# Shaping a nanobody against RaiA

The target is the ribosome-associated translation inhibitor RaiA from Bacteroidota. Its binding site spans several β-strands and a neighbouring helix, and mixes charged side chains with nonpolar ones.

Target sequence: MEIKIHSVHFHADQKLIDFINDKLSRIEQIFDKIHEAEVFLKLDANSHEVRDKIAEIKLNLPGKILFCEERSKVFEESVDEAVSHMLRQVKKYKEKIQGE

The binder is a nanobody (VHH) of 123 residues, starting from this sequence: EVQLVESGGGLVQPGGSLRLSCAASGFTFSNYLMSWVRQAPGKGLEWIGTITRAGTAYYNPSLKSLVTISRDNSKNTLYLQMNSLRAEDTATYYCAADKSSIASSDDFDYDYWGQGTTVTVSS

Here is the predicted structure of the unmutated complex.
Amino acid sequence: MEIKIHSVHFHADQKLIDFINDKLSRIEQIFDKIHEAEVFLKLDANSHEVRDKIAEIKLNLPGKILFCEERSKVFEESVDEAVSHMLRQVKKYKEKIQGE
Amino acid sequence: EVQLVESGGGLVQPGGSLRLSCAASGFTFSNYLMSWVRQAPGKGLEWIGTITRAGTAYYNPSLKSLVTISRDNSKNTLYLQMNSLRAEDTATYYCAADKSSIASSDDFDYDYWGQGTTVTVSS
Repeated sequence: MEIKIHSVHFHADQKLIDFINDKLSRIEQIFDKIHEAEVFLKLDANSHEVRDKIAEIKLNLPGKILFCEERSKVFEESVDEAVSHMLRQVKKYKEKIQGE
Repeated sequence: EVQLVESGGGLVQPGGSLRLSCAASGFTFSNYLMSWVRQAPGKGLEWIGTITRAGTAYYNPSLKSLVTISRDNSKNTLYLQMNSLRAEDTATYYCAADKSSIASSDDFDYDYWGQGTTVTVSS
């Protein structure tokens, strides 16, 4: 699985990058034929809310694209929520292609 | 009352361009993922693309070079720019809204749908 992590208009520290890679590895453990995982980390500059850390995840599966957007007070929580949704959907996809 | 109203459809020549609009009301537009989906006569639904609440657009790979999706949250409006139109782009074009944080290229279970606008590409 090719992994691309983007921080939009800020610098993500290595601890956050390592956290994201660890979470993405859990998805690959469920299904090892994922072509690409792409992560966008964004700050919502115009929000009046404390939940302004946005994580977007795109998975390129054989014949299917999944994408998720989560926001929270910290990037780690947004990533964790997005990965949780992705795990459920990748499991469903795998079951569907393996014989229903 | 929730409404999604597409406009900008019509007859266009092959190679032409067209911009579709989707006006939204009755919900907090900025909190929804917005999608464009089309249905050619006698065919199933085809996902064109989805734009996130934060403005990132994801596209059907077969259409990516031909289409651009944008949104203007201050006007509660979703846009679809289409270029280099071909006869196979003849379809009814729908906008759709979904408050779910996850979406896919093949799941059309959206919260709200527009009525559609028809685009005909013919010489």

Numbering runs sequentially along each chain and follows no antibody scheme. All structures and outcomes here are computed predictions, and none is measured.

At the start, the binder's CDR2 loop hydrogen-bonds to target Lys42, Glu56 and Glu69. Its CDR3 loop pairs backbone to backbone with target Ile65, Phe67 and Glu69, and reaches the helix at target His85, Met86 and Gln89. Each design is made from the best one so far, called the parent, and is compared with it.

## 1. p.Thr56Ser/p.Ala103Val

Set against the parent, the p.Thr56Ser/p.Ala103Val design is predicted to bind about the same. In CDR2, Ser56 keeps threonine's hydroxyl group and its hydrogen bonds to target Lys42 and Glu56. In CDR3, Val103 rests against target Phe67 and pairs with its backbone, just as alanine does. Binder Thr52 stops packing against target Glu56, but the chemistry is largely conserved. The starting design remains the parent.

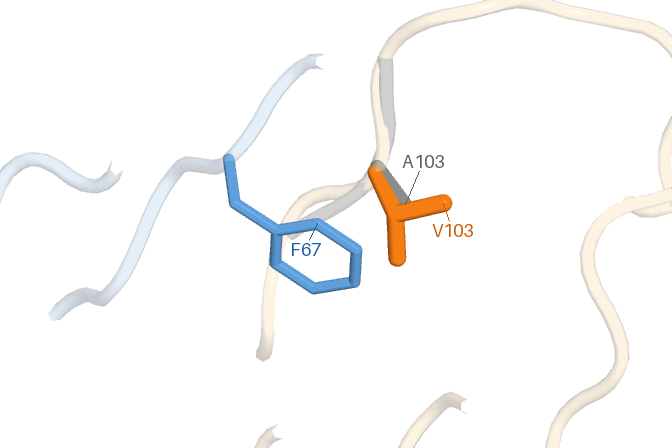
Binder p.Ala103Val beside target Phe67, with the old side chain in gray, the new one in orange and the target in blue. The close-ups each come from a single predicted structure, whose polar contacts are dashed; the text counts only contacts that most of the models share.

## 2. p.Ala54Ser/p.Ile102Val

The affinity of the p.Ala54Ser/p.Ile102Val design is estimated to be higher than the parent's. Binder position 54 trades a nonpolar contact with target Ile54 for hydrogen bonds to target Lys42, Glu56 and Glu69. In CDR3, the shorter Val102 still touches target Cys68, His85 and Gln89 but no longer reaches Met86.

A hydroxyl both donates and accepts hydrogen bonds, so serine plausibly suits a cluster of mixed charges, although neither replacement is tested alone. Both are carried forward.

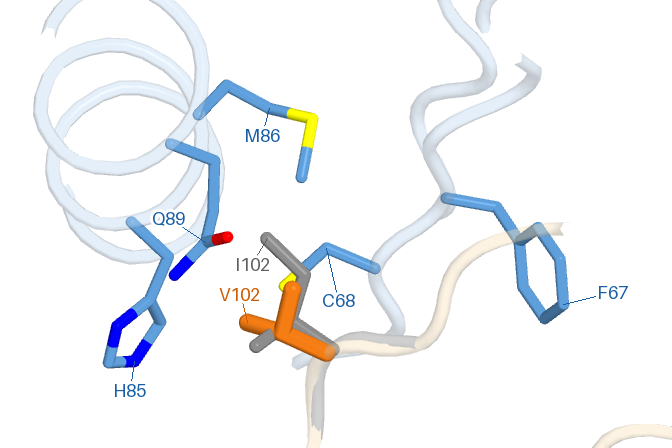
Binder p.Ile102Val with target Phe67, Cys68, His85, Met86 and Gln89.

## 3. p.Ala103Gly

In the computation, p.Ala103Gly is predicted to strengthen binding. The binder gives up the methyl group that touches target Phe67 and keeps the backbone hydrogen bond to that residue. The contacts alone do not explain the gain; perhaps glycine's wider range of backbone angles lets CDR3 settle more comfortably along the strand. Gly103 is carried forward.

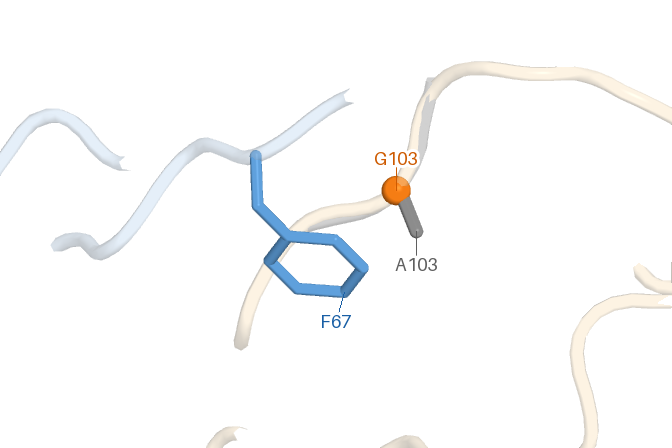
Binder p.Ala103Gly next to target Phe67.

## 4. p.Gly103Val/p.Ser105Gly

I'd call p.Gly103Val/p.Ser105Gly a heavy loss for predicted binding. In the parent, Gly103 and Ser105 hold CDR3 to the backbone of target Phe67 and Ile65, with serine's side chain also engaging the latter. The new design cannot be placed reliably on the target, so its contacts are unknown. Valine is tolerated at this position in design 1, which hints that losing Ser105 adds to the cost of losing Gly103. The parent stays.

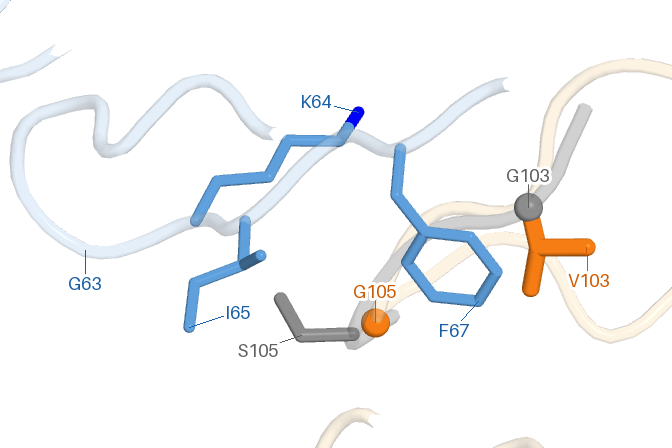
Binder p.Gly103Val/p.Ser105Gly with target Gly63, Lys64, Ile65 and Phe67.

## 5. p.Leu33Phe

The binder is changed by p.Leu33Phe, and the predicted result is little net effect on binding. In CDR1, Leu33 only grazes target Glu69, whereas phenylalanine lies against both target Phe67 and Glu69. Binder Ser101 also gains a hydrogen bond to target His85. However, binder Thr52 and Arg53 each lose a contact with target Glu69, and binder Val102 leaves target Cys68. Gains and losses seem to cancel, and Leu33 is kept.

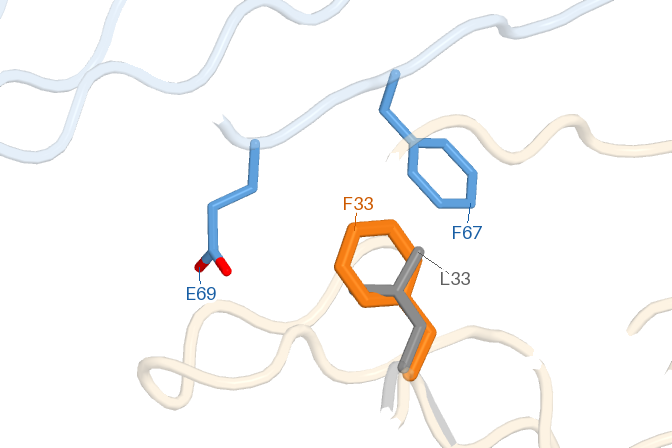
Binder p.Leu33Phe near target Phe67 and Glu69.

## 6. p.Arg53His/p.Tyr58Leu

The p.Arg53His/p.Tyr58Leu replacements severely compromise predicted affinity. Binder His53 hydrogen-bonds to target Glu69 and Arg71, but this shorter, mostly neutral side chain lacks arginine's salt bridge to the glutamate. Binder Leu58 still touches target Lys58 and Phe67, yet has no hydroxyl to offer target Glu56. Binder Ser54 also loses its backbone bond to target Glu69. Either replacement could be responsible, and neither is kept.

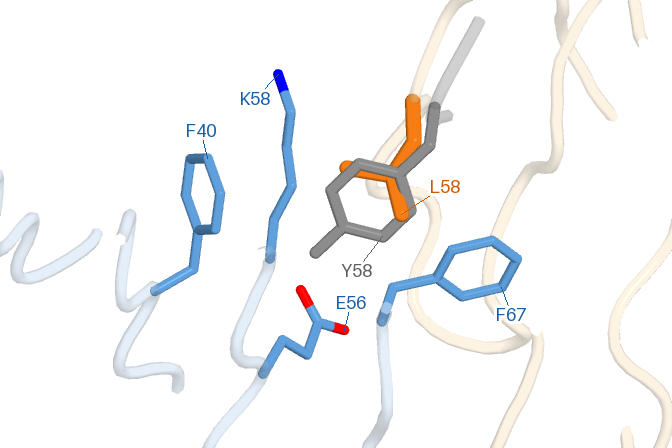
Binder p.Tyr58Leu with target Phe40, Glu56, Lys58 and Phe67.

## 7. p.Ser54Asp

Compared with the parent, the p.Ser54Asp design is predicted to bind more weakly. Binder Asp54 forms a salt bridge with target Lys42 and touches target Ile54. It also puts a negative charge beside target Glu56 and Glu69, where serine makes hydrogen bonds, and binder Thr52 loses its hold on target Glu56. Repulsion and lost bonds probably outweigh the new bridge, so Ser54 stays.

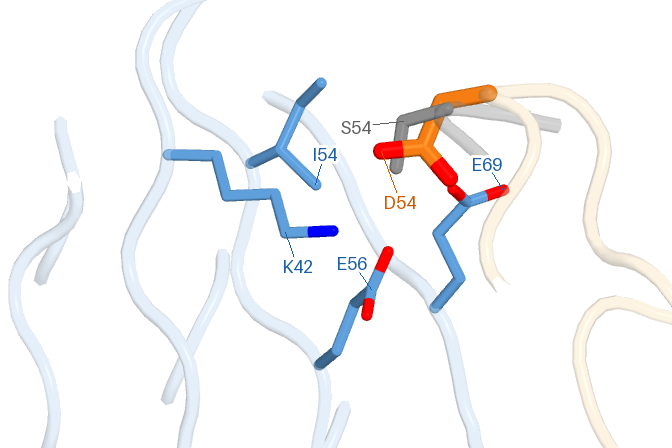
Binder p.Ser54Asp among target Lys42, Ile54, Glu56 and Glu69.

## 8. p.Thr52His

The affinity of the p.Thr52His design is estimated to be far below the parent's. Binder Thr52 hydrogen-bonds to both target Glu56 and Glu69. Histidine keeps only the latter bond and lies against target Phe67 and Cys68, while binder Arg53 loses its backbone bond to target Glu69. The ring seems too bulky for this close network of hydrogen bonds. Thr52 is retained.

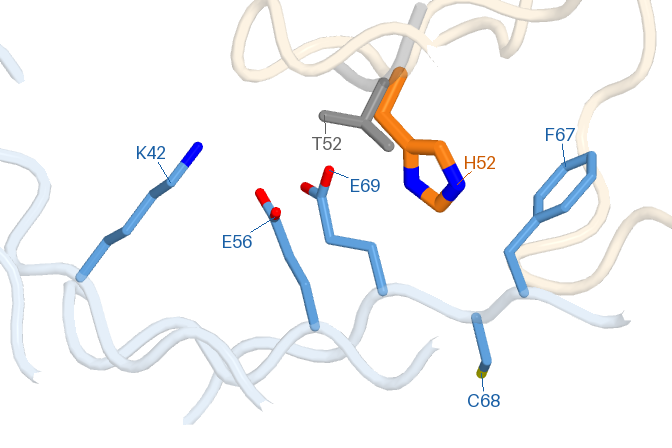
Binder p.Thr52His with target Lys42, Glu56, Phe67, Cys68 and Glu69.

## 9. p.Thr56Met

The calculations predict that p.Thr56Met strengthens binding. Binder position 56 gives up hydrogen bonds to target Lys42 and Glu56, and instead lies against target Phe40 and Glu56. Methionine's long, flexible side chain suits an aromatic neighbour, and the lost bonds may be affordable because binder Ser54 already serves both charged residues. Binder Ser101 also gains a bond to target His85, though design 5 has that bond without a net benefit. Met56 is carried forward.

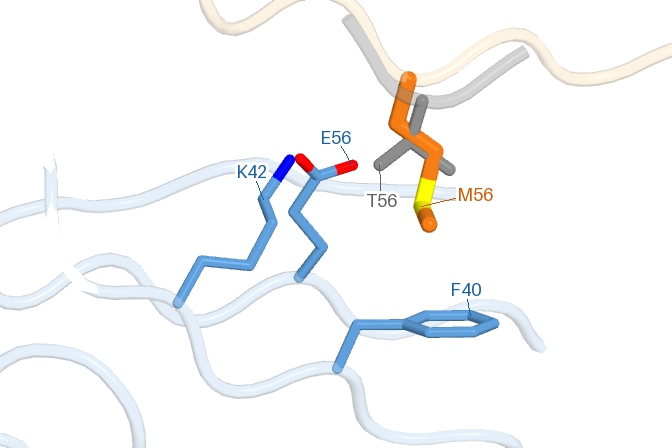
Binder p.Thr56Met beside target Phe40, Lys42 and Glu56.

## 10. p.Tyr58Met/p.Val102Leu

I'd count p.Tyr58Met/p.Val102Leu as a large setback for predicted binding. Like leucine in design 6, binder Met58 preserves contact with target Lys58 and Phe67 but loses the hydrogen bond to target Glu56. Binder Leu102 touches only target Gln89, leaving Cys68 and His85, and binder Arg53 and Ser101 each lose a hydrogen bond. The pattern suggests that tyrosine's hydroxyl matters, although neither design isolates it. The parent is unchanged.

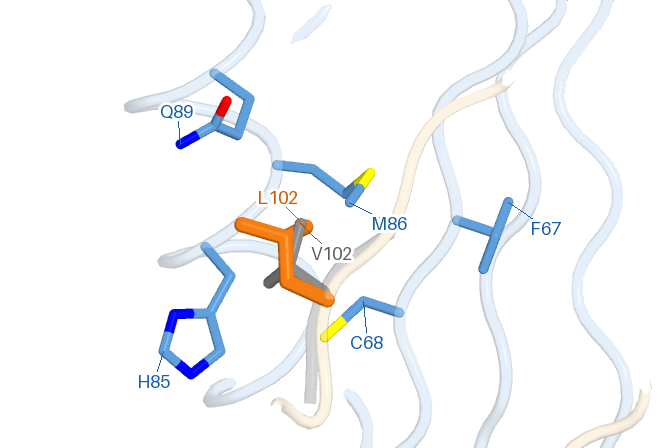
Binder p.Val102Leu with target Phe67, Cys68, His85, Met86 and Gln89.

## 11. p.Ser101Tyr/p.Ser104Gly

The binder receives p.Ser101Tyr/p.Ser104Gly, and what follows is a severe impairment of modelled binding. Binder Ser101 pairs with the backbone of target Glu69 and hydrogen-bonds to target Glu70 and His85. Tyrosine loses all of these bonds and lies across target Cys68, Glu69 and Glu70.

Binder position 104 hardly meets the target as either serine or glycine. Nearby, binder Ser105 stops packing against target Ile65, and binder Asp106 gains a salt bridge to target Lys96. The lost hydrogen bonds are a likely cause, but glycine may contribute. Neither replacement is kept.

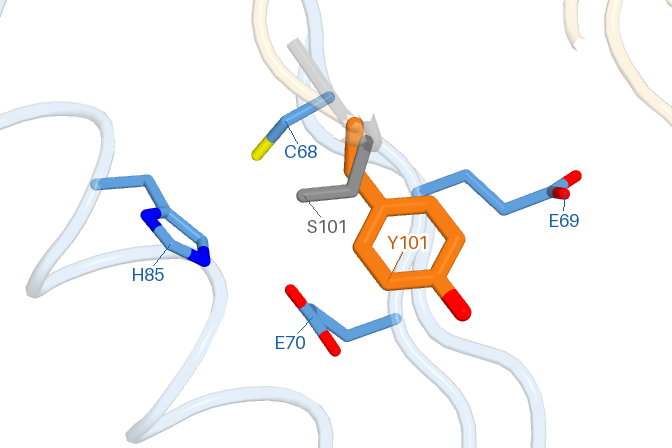
Binder p.Ser101Tyr with target Cys68, Glu69, Glu70 and His85.

## 12. p.Thr52Arg/p.Ser54Arg

The p.Thr52Arg/p.Ser54Arg replacements sharply reduce expected affinity. Positive charges might seem to suit target Glu56 and Glu69, yet neither arginine forms a salt bridge with them, and the hydrogen bonds of both original residues disappear. Binder Arg52 merely touches target Glu56, while binder Arg54 pairs with target Asp44 and comes close to the like charge of target Arg71. Binder Arg53 and Met56 lose contacts too. Fit appears to matter more here than charge, and the parent stays.

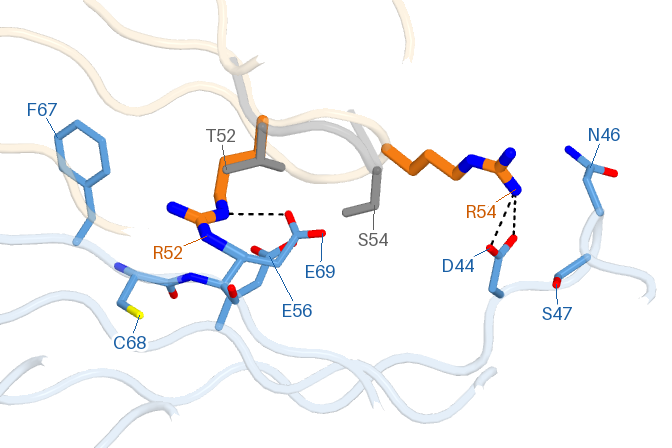
Binder p.Thr52Arg/p.Ser54Arg with target residues including Asp44, Glu56, Phe67 and Glu69.

## 13. p.Ser54Tyr/p.Ser104Asp

Next to the parent, the p.Ser54Tyr/p.Ser104Asp design is predicted to bind more weakly. Binder Tyr54 exchanges serine's hydrogen bonds for packing against target Ile54, Glu69 and Arg71, and binder Thr52 disengages from target Glu56. In CDR3, Asp104 gains a salt bridge to target Lys64 and contact with target Leu66. Disruption in CDR2 may outweigh those additions, though the effects cannot be separated. Both serines remain.

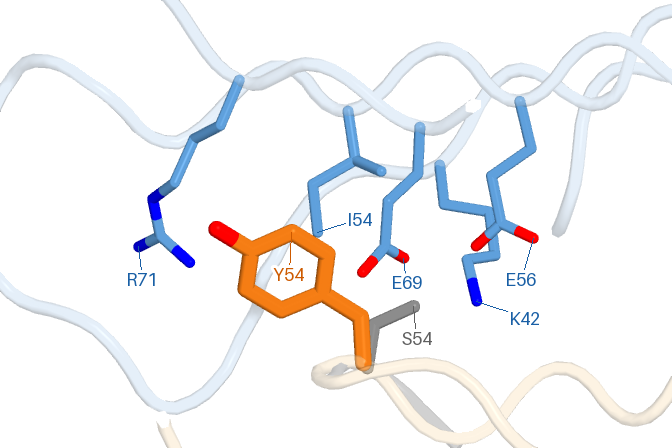
Binder p.Ser54Tyr among target Lys42, Ile54, Glu56, Glu69 and Arg71.

## 14. p.Ser101Arg

The affinity of the p.Ser101Arg design is estimated to be lower than the parent's. Binder Arg101 preserves the backbone pairing with target Glu69 and makes a salt bridge to target Glu70. Serine's hydrogen bonds to target Glu70 and His85 are gone, as is the bond from binder Arg53 to the backbone of target Glu69. The charge pair apparently does not repay these losses. Ser101 is kept.

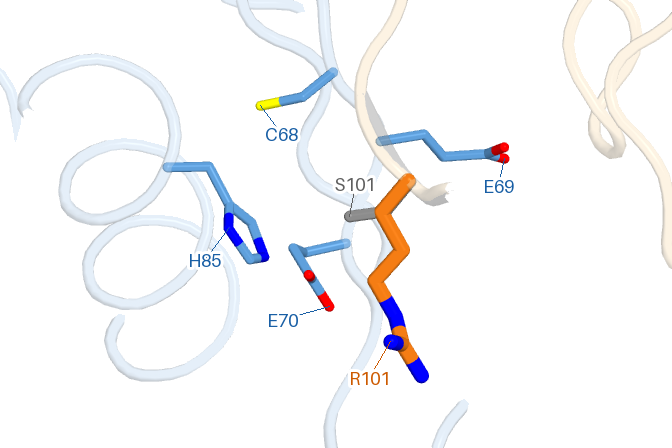
Binder p.Ser101Arg near target Cys68, Glu69, Glu70 and His85.

## 15. p.Ser101Trp

In the computation, p.Ser101Trp is predicted to weaken binding greatly. Binder Trp101 keeps the backbone pairing and leans on target Glu69 and Glu70, without serine's side-chain hydrogen bonds. Binder Val102 now reaches target Met86, but binder Arg53 again loses its bond to the target backbone. Together with tyrosine and arginine, this suggests a position suited to a small polar residue. The parent stands.

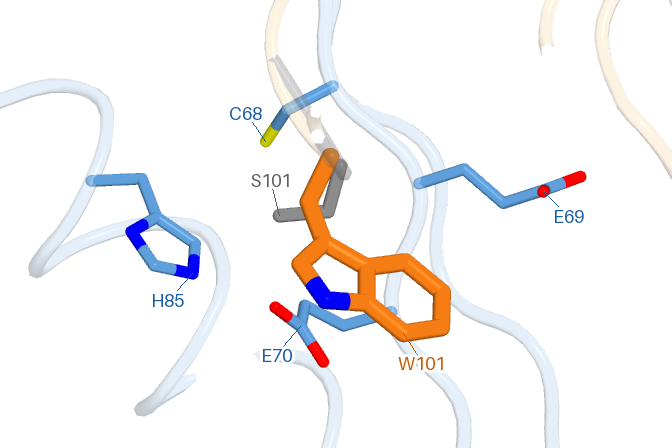
Binder p.Ser101Trp beside target Cys68, Glu69, Glu70 and His85.

## 16. p.Met56Tyr

I'd call p.Met56Tyr a loss for predicted binding. Binder Tyr56 still touches target Glu56 but misses target Phe40. Binder Thr52 loses its contacts with target Glu56, while binder Val102 gains one with target Met86. A rigid ring probably cannot follow the path that methionine takes to the phenylalanine. Met56 stays.

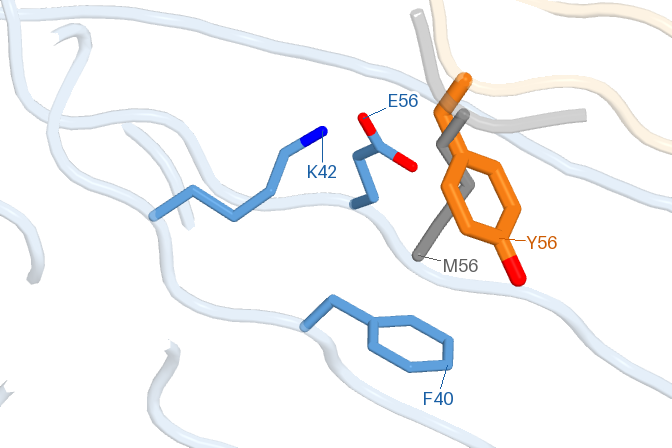
Binder p.Met56Tyr with target Phe40, Lys42 and Glu56.

## What this target wants from a binder

The best overall is design 9, which carries p.Ala54Ser/p.Thr56Met/p.Ile102Val/p.Ala103Gly relative to the start. It is predicted to bind far better than the starting design, and its interface is modelled with confidence.

Final sequence: EVQLVESGGGLVQPGGSLRLSCAASGFTFSNYLMSWVRQAPGKGLEWIGTITRSGMAYYNPSLKSLVTISRDNSKNTLYLQMNSLRAEDTATYYCAADKSSVGSSDDFDYDYWGQGTTVTVSS

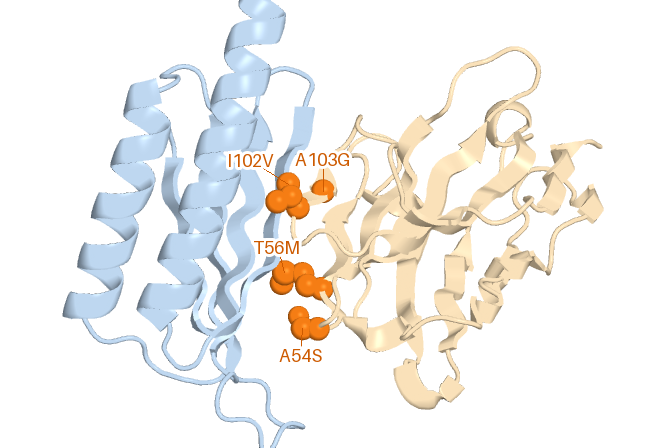
The whole final complex, with the target in pale blue, the binder in pale orange and the side chains that differ from the start as orange spheres.

In CDR2, the predictions favor small hydroxyl side chains at positions 52 and 54, facing the cluster of target Lys42, Glu56 and Glu69, and a flexible nonpolar residue at binder position 56 to reach target Phe40. They also support keeping binder Arg53 for its salt bridge and Tyr58 for its ring and hydroxyl, though that evidence comes from paired replacements.

In CDR3, they favor compact residues that preserve backbone pairing with the target strand: serine at 101, glycine at 103 and probably serine at 105. Binder Val102 fits against the helix, but its separate contribution is unknown. Binder Trp47, Thr50, Pro61 and Asp106 complete the interface around target Lys64, Ile65 and Phe67, and remain untested.

The predictions disfavor bulky side chains at binder positions 52, 54 and 101, a negative charge at 54, and tyrosine at 56. On this surface, a new salt bridge or extra packing seldom makes up for disturbing the hydrogen bonds around target Glu56 and Glu69.